# Side-chain substitutions in a minibinder against a Helicobacter protein

The target is the helix-hairpin-helix DNA-binding motif class 1 domain-containing protein from Helicobacter.

Target sequence: MLYLYKSYLRIYIKWIKILVLMSGFLFAGFNFNTATKEELMGIKGIGEVKADAILEYREQREIKRVEDLLFIRGFGKKSVENIKEYLNTIEQKEVKEQ

Starting binder sequence: SEAEELALELLDGLQRISAVAKEPELSEDDRDWIESAIELLRERIKEFERMPGTEEAREIARYLREGIAEIEAEAKAKQ

Folding the sequences together gives this model.
């Protein structure tokens, strides 16, 4: 029946969008593990001290999500939320211009 | 394994928080950070416990929670 077909299409398209977003993270998103100190300091709220802390942390552990910054001294909940919002704003702007 | 990777991450996180909490004096920013980091650690312990686990995994989760309690007591004692 057509309704079952449309339901499967919507679920399939939803999963494809999720997979594309996850794949795009590697190409469009900010990467804390490869960013230079200057690039880190370009993020609002990250100065030299915080950038050095990120550089030191990533030598020992990979930063897999923005929330992992909470394990780094000086990155409280409010700071991490602000960084997350800033990065989301930049990411959305880049997607629109593509 | 994924469970082993998470356990190591959580144990490392606990040690980082503990090291700061043991410093002679804690700034207001350090206290705020400790609180936020403990909140994350607690959430990640819940994630760890939802994984297929062994008796060893339960022992690690208990160790982590005991470590959190110790940090909270030490930070409170310095007020």

None of these binders has been made or assayed; all structures and binding effects are predictions.

## Round 1: Arginine in place of Glu23, asparagine in place of Leu40

The binder is modeled with arginine in place of Glu23 and asparagine in place of Leu40, and the pair appears to impair binding severely. Glu23, in a loop, forms a salt bridge with target Arg73, while Leu40, on helix 2, rests against target Glu67, Leu70 and Phe71. The variant has no reliable bound structure. Charge repulsion and lost nonpolar contact are both plausible causes, but cannot be separated here.

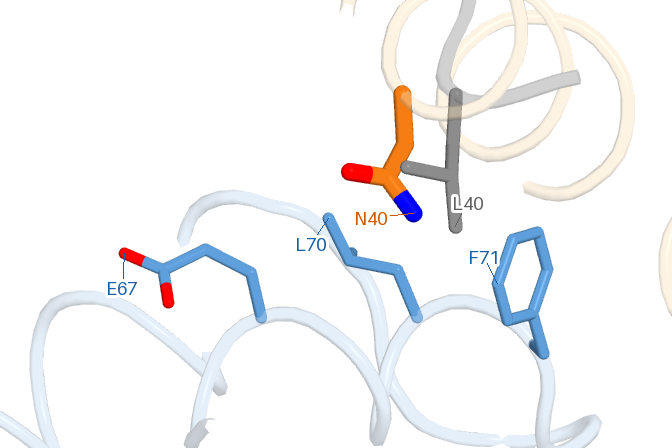
Asparagine (orange) in place of binder Leu40 (gray), with target Glu67, Leu70 and Phe71 (blue). The close-ups each come from a single predicted structure, whose polar contacts are dashed; the text goes by what most predictions agree on, which may be fewer bonds.

## Round 2: Tyrosine in place of Asp30

With tyrosine in place of binder Asp30, predicted binding falls steeply. Asp30, on helix 2, also pairs with target Arg73. A bulky, neutral ring cannot supply that salt bridge, which may be why no convincing complex emerges.

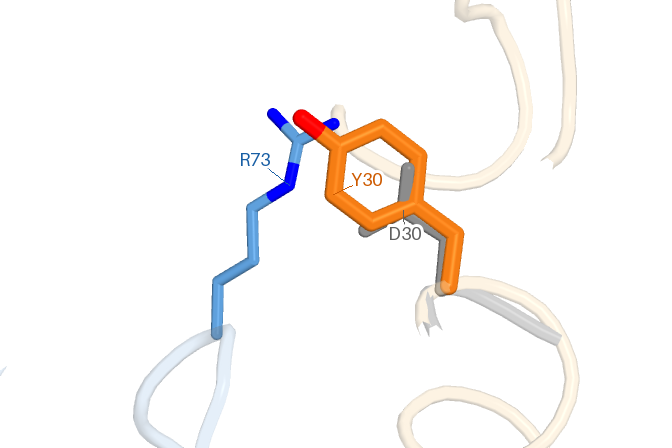
Tyrosine in place of binder Asp30, overlaid on the earlier pose beside target Arg73.

## Round 3: Arginine in place of Trp33

Following substitution of arginine for binder Trp33, predicted binding is greatly reduced. From helix 2, the tryptophan lies against target Phe71, Ile72, Arg73 and Phe75 and hydrogen-bonds to the backbone of Leu70 and Ile72. The variant cannot be placed reliably, probably because a flexible cation is a poor stand-in for the broad, rigid indole.

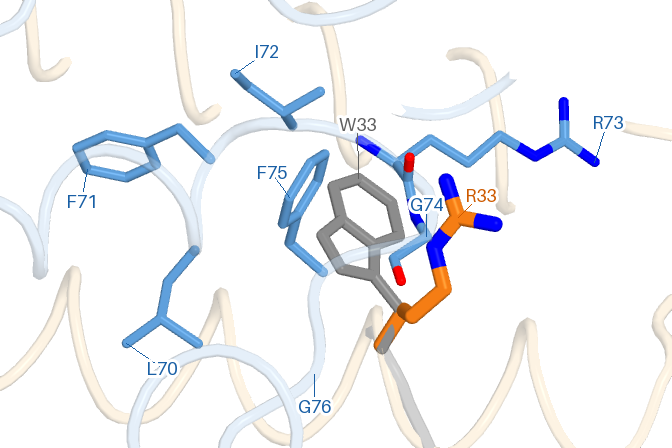
Arginine in place of binder Trp33, overlaid on the earlier pose with target Leu70 through Gly76.

## Round 4: Aspartate in place of Glu5

Aspartate in place of binder Glu5 registers as essentially no predicted change from the running best. The shorter acid on helix 1 loses the salt bridge to target Lys64, suggesting that this pair contributes little. Glu5 stays.

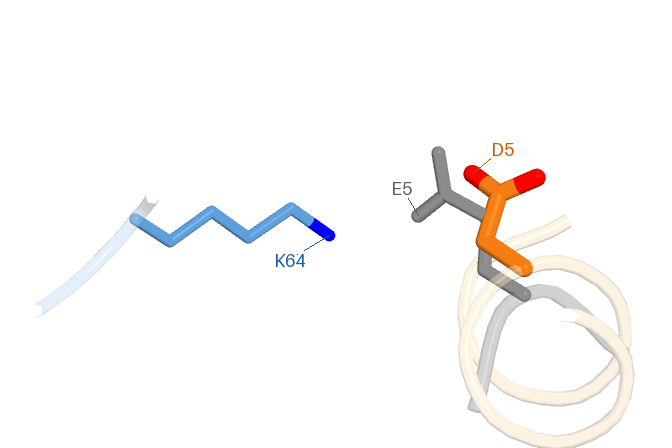
Aspartate in place of binder Glu5, near target Lys64.

## Round 5: Aspartate in place of Arg44

Aspartate is modeled in place of binder Arg44, and it appears to impair binding. Arg44, on helix 2, bridges to target Asp68 despite the nearby positive charge of target Arg65. An acid would presumably repel Asp68, though the variant's placement is too uncertain to show this. The starting design remains the running best.

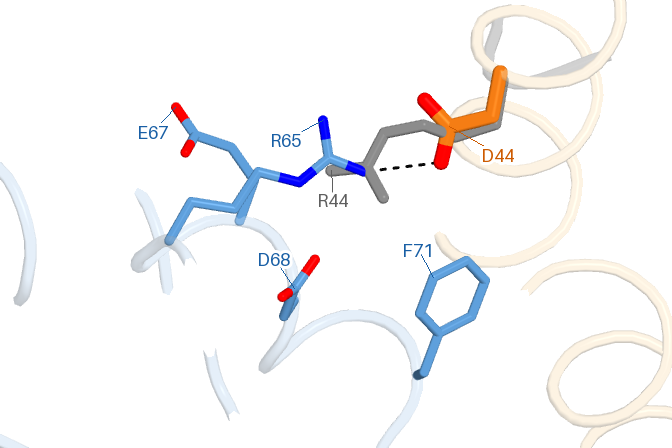
Aspartate in place of binder Arg44, with target Arg65, Glu67, Asp68 and Phe71.

## Round 6: Leucine in place of Ile60

With leucine in place of binder Ile60, predicted binding rises sharply, and the variant becomes the running best. Neither side chain at this helix 3 position makes lasting contact with the target, and binder Ser36 loses its packing against target Gly76 and Lys77. The contacts do not explain the gain. Leucine generally suits helices better than β-branched isoleucine, so it may steady the binder's fold.

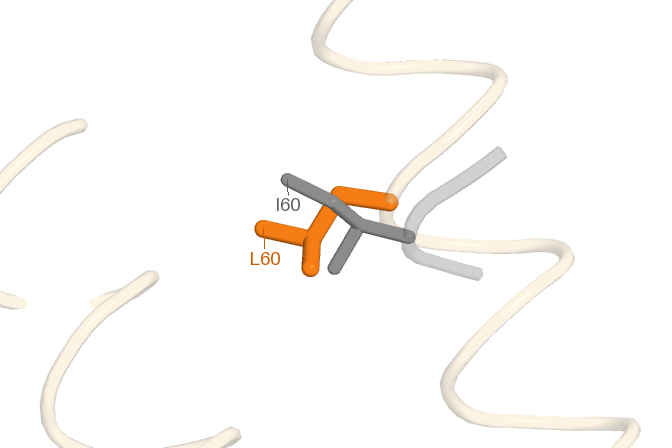
Leucine in place of binder Ile60, with no target residue close enough to draw.

## Round 7: Phenylalanine in place of Glu9

Following substitution of phenylalanine for binder Glu9, predicted binding is essentially unaltered. Glu9, on helix 1, touches target Phe71 and sits near the like charge of target Asp68. The ring removes that charge and meets both residues, yet brings no net benefit and is not kept.

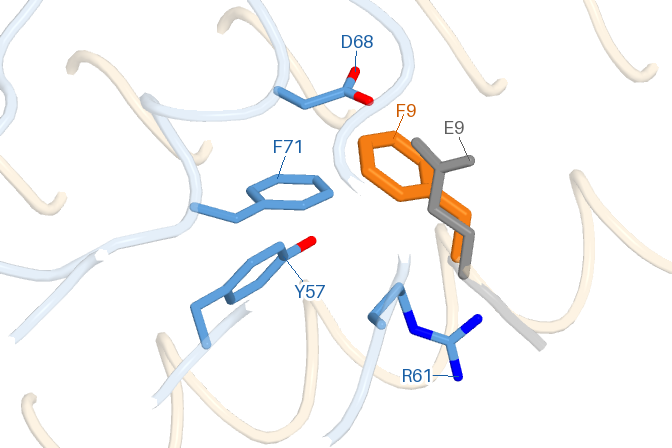
Phenylalanine in place of binder Glu9, with target Tyr57, Arg61, Asp68 and Phe71.

## Round 8: Serine in place of Glu9, proline in place of Asp30

Serine in place of binder Glu9, with proline in place of Asp30, marks a large predicted regression from the running best. No dependable complex results. Serine may fall short of target Phe71, while proline removes the bridge to target Arg73 and could disturb helix 2. Round 2 casts suspicion on position 30, but neither substitution is tested alone.

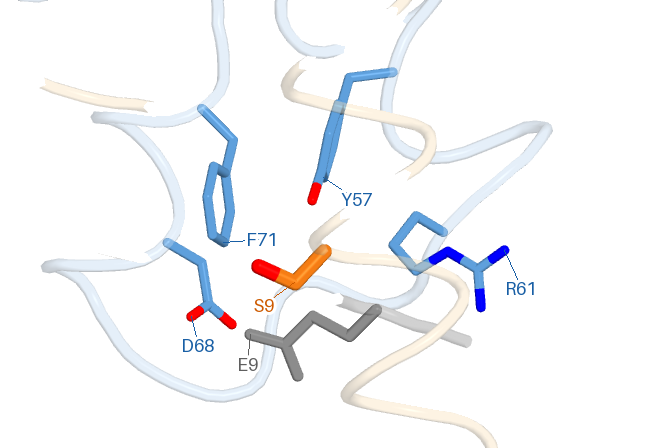
Serine in place of binder Glu9, overlaid on the earlier pose with target Tyr57, Arg61, Asp68 and Phe71.

## Round 9: Aspartate in place of Glu47

Aspartate is modeled in place of binder Glu47, and it appears to leave binding about the same. The salt bridge from this helix 2 position to target Arg65 disappears. Elsewhere, binder Ser36 regains contact with target Lys77, and binder Leu40 parts from target Glu67. The bridge seems dispensable, but Glu47 is retained.

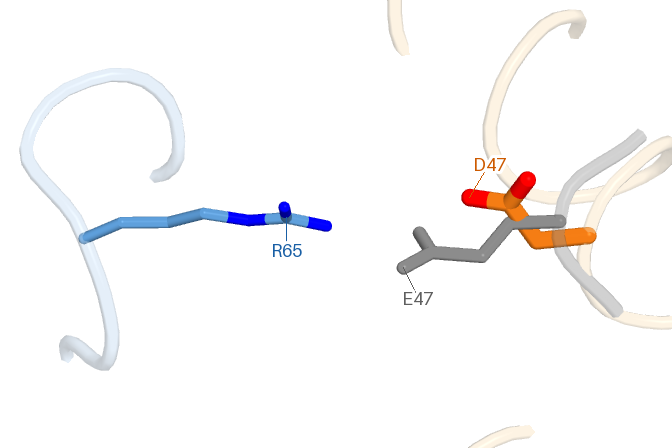
Aspartate in place of binder Glu47, near target Arg65.

## Round 10: Glutamate in place of Leu40

With glutamate in place of binder Leu40, predicted binding rises, giving a new running best. Glutamate gives up target Glu67 but still lies against Leu70 and Phe71, presumably through its methylene groups. Binder Glu9 leaves target Asp68 and Phe71 for a salt bridge with Lys64, while binder Ile17 and Trp33 gain contact with target Phe71 and Phe75, respectively. The benefit may come from this wider adjustment.

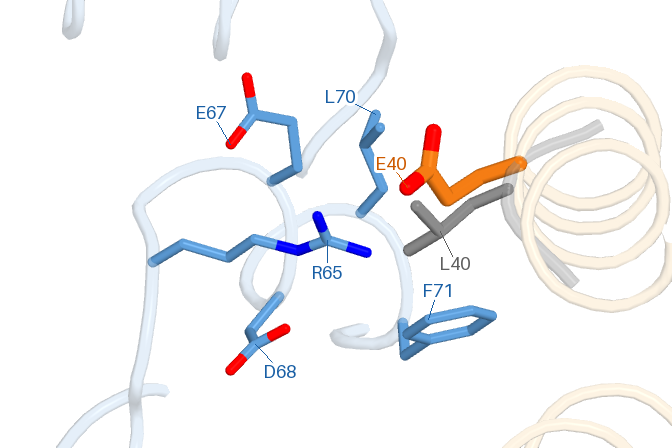
Glutamate in place of binder Leu40, with target Arg65, Glu67, Asp68, Leu70 and Phe71.

## Round 11: Tryptophan in place of Asp12

Following substitution of tryptophan for binder Asp12, predicted binding is reduced. Asp12, on helix 1, both touches target Arg61 and pairs with its charge. Tryptophan spreads across target Tyr57, Gln60 and Arg61 without that bridge. Binder Arg16 trades its hydrogen bond to target Gln60 for one to the Phe71 backbone, and binder Ser36 gains contacts with target Gly76 and Lys77. The added surface apparently does not repay the lost polar pairings.

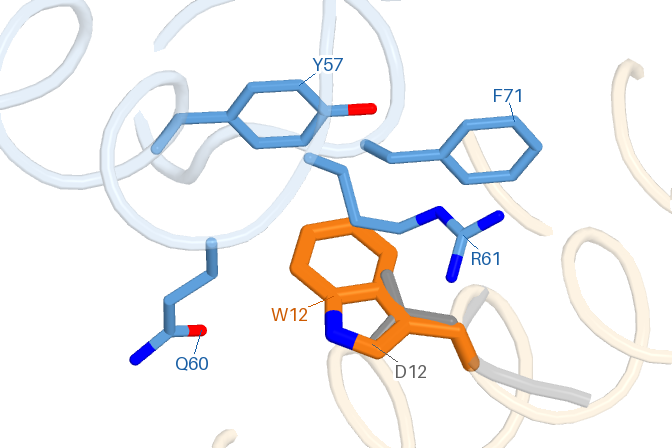
Tryptophan in place of binder Asp12, with target Tyr57, Gln60, Arg61 and Phe71.

## Round 12: Lysine in place of Ser36, tyrosine in place of Leu41

Lysine in place of binder Ser36, with tyrosine in place of Leu41, is a large predicted step back from the running best. On helix 2, Ser36 only grazes target Leu70, Gly76 and Lys77, and Leu41 meets target Phe71. The variant finds no clear binding mode. Either larger side chain could crowd the interface, and lysine might also repel Lys77.

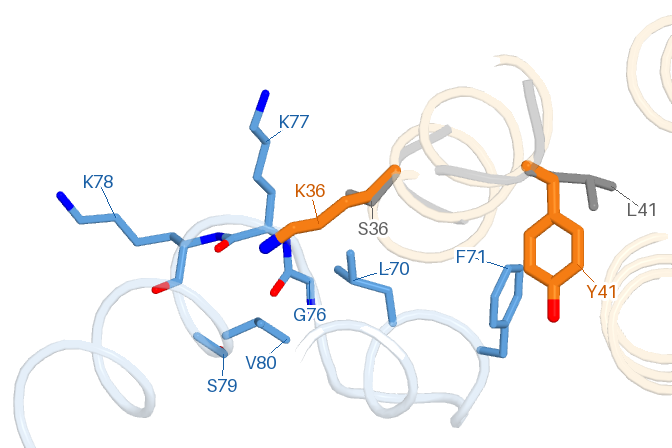
Lysine and tyrosine in place of binder Ser36 and Leu41, overlaid on the earlier pose with target Leu70, Phe71 and Gly76 through Val80.

## Round 13: Alanine in place of Val20

Alanine is modeled in place of binder Val20, and it appears to weaken binding. Valine, on helix 1, leans against target Arg73, which alanine scarcely reaches. Binder Trp33 also loses contact with target Phe75. Valine's bulk probably supports the arginine alongside its acidic partners.

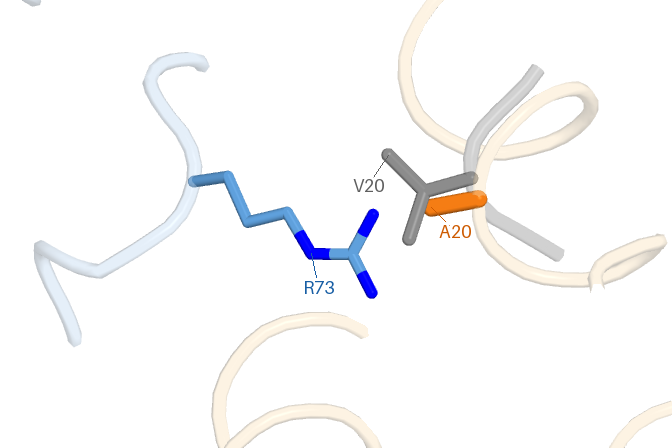
Alanine in place of binder Val20, beside target Arg73.

## Round 14: Leucine in place of Glu9, methionine in place of Leu10

With leucine in place of binder Glu9 and methionine in place of Leu10, predicted binding rises, and both join the running best. Position 9 exchanges its bridge to target Lys64 for packing against target Arg61 and Phe71. Its helix 1 neighbor has no persistent target contact before or after. Binder Ser36 and Arg44 gain contact with target Lys77 and Arg65, respectively, while binder Ile17 leaves Phe71. The nonpolar fit of Leu9 may help, but an internal effect of Met10 cannot be excluded.

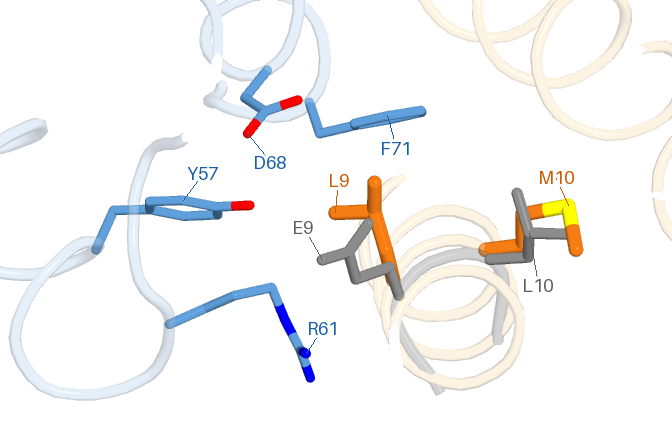
Leucine and methionine in place of binder Glu9 and Leu10, with the old binder overlaid on the new pose near target Tyr57, Arg61, Asp68 and Phe71.

## Round 15: Isoleucine in place of Glu39, glutamate in place of Arg50

Following substitution of isoleucine for binder Glu39 and glutamate for Arg50, predicted binding is about level. Both lie on helix 2. Position 39 loses its bridge to target Lys77, and position 50 has no regular target partner in either form. Unless the effects cancel, the bridge matters little. Neither substitution is kept.

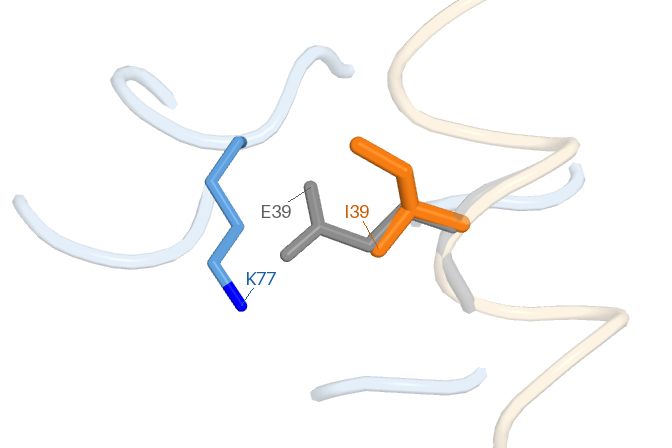
Isoleucine in place of binder Glu39, near target Lys77.

## Round 16: Asparagine in place of Leu41

Asparagine in place of binder Leu41 is a predicted regression from the running best. Both side chains touch target Phe71, so the difference probably lies in their chemistry: a polar amide is costlier than leucine to bury against an aromatic ring.

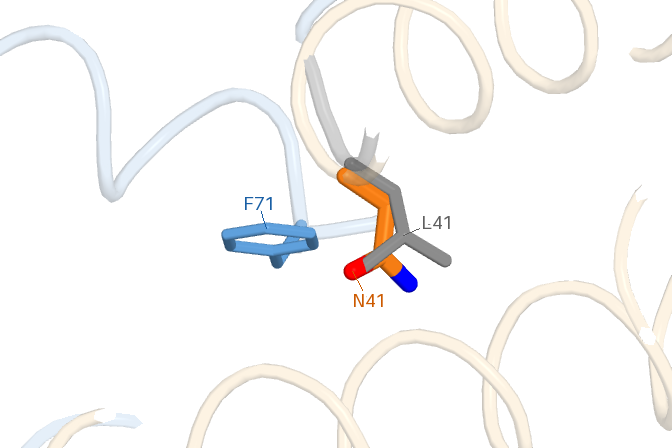
Asparagine in place of binder Leu41, beside target Phe71.

## Round 17: Threonine in place of Leu9, glutamate in place of Leu41

The binder is modeled with threonine in place of Leu9 and glutamate in place of Leu41, and the pair appears to impair binding greatly. Both leucines contact target Phe71, and Leu9 also meets target Arg61. No trustworthy complex is obtained, perhaps because too much nonpolar cover is withdrawn from the ring. Each substitution's share is unknown.

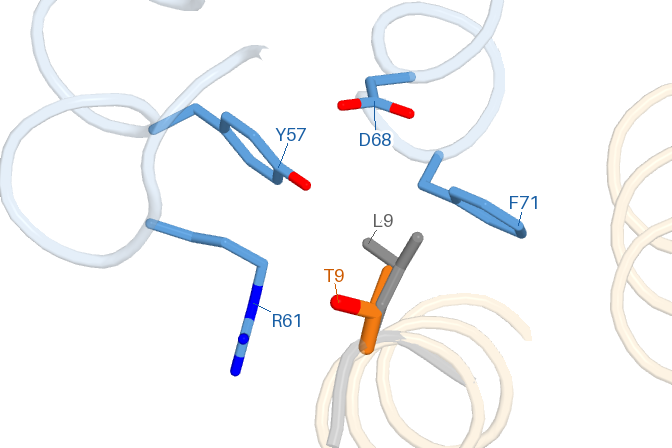
Threonine in place of binder Leu9, overlaid on the earlier pose with target Tyr57, Arg61, Asp68 and Phe71.

## Round 18: Leucine in place of Asp30

With leucine in place of binder Asp30, predicted binding falls sharply, and the bound arrangement becomes uncertain. Leucine suits a helix but, like tyrosine and proline, offers target Arg73 no countercharge. The missing salt bridge is the likeliest common cause.

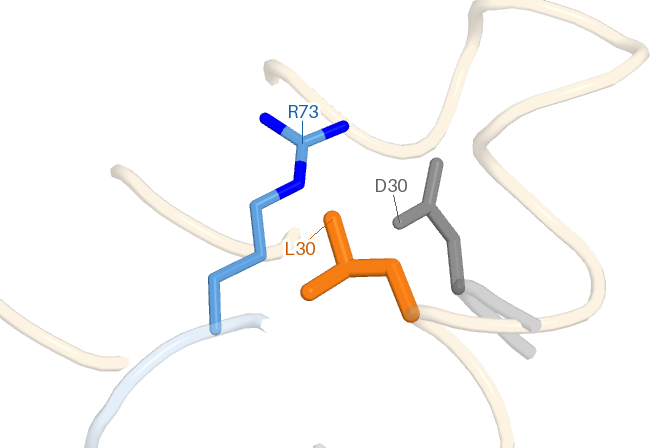
Leucine in place of binder Asp30, overlaid on the earlier pose beside target Arg73.

## The final design and what the predictions favor

The best design overall carries Leu9, Met10, Glu40 and Leu60, and is predicted to bind far better than the start, with a confidently modeled interface.

Final binder sequence: SEAEELALLMLDGLQRISAVAKEPELSEDDRDWIESAIEELRERIKEFERMPGTEEARELARYLREGIAEIEAEAKAKQ

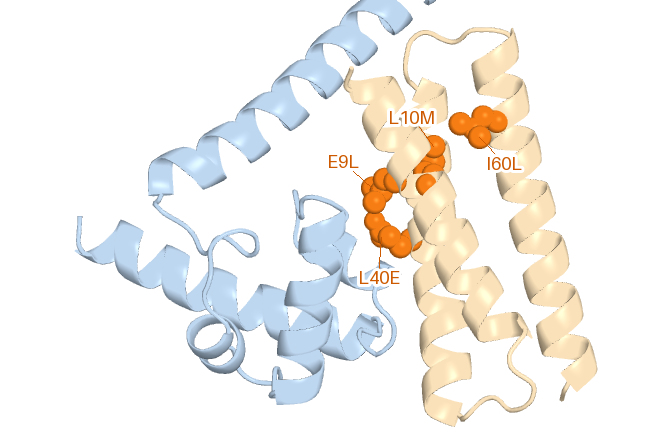
The final complex, with the target pale blue, the binder pale orange and side chains that differ from the start as orange spheres.

The predictions favor a binder organized around target Arg73 and Phe71. Arg73 is best met by binder Asp30, supported by Val20 and possibly Glu23. Around Phe71, the binder's preferred set is tryptophan at 33, leucine at 41, glutamate over leucine at 40, and Leu9 together with Met10. Binder Asp12 and Arg44 supply countercharges to target Arg61 and Asp68, and leucine is favored at binder position 60, away from the interface.

The salt bridges from binder positions 5, 39 and 47 appear more forgiving. The predictions disfavor removing the acid at 30, exchanging the indole at 33 for arginine, shrinking Val20, making Leu41 polar, reversing the charge at 44, or trading the acid at 12 for a large ring.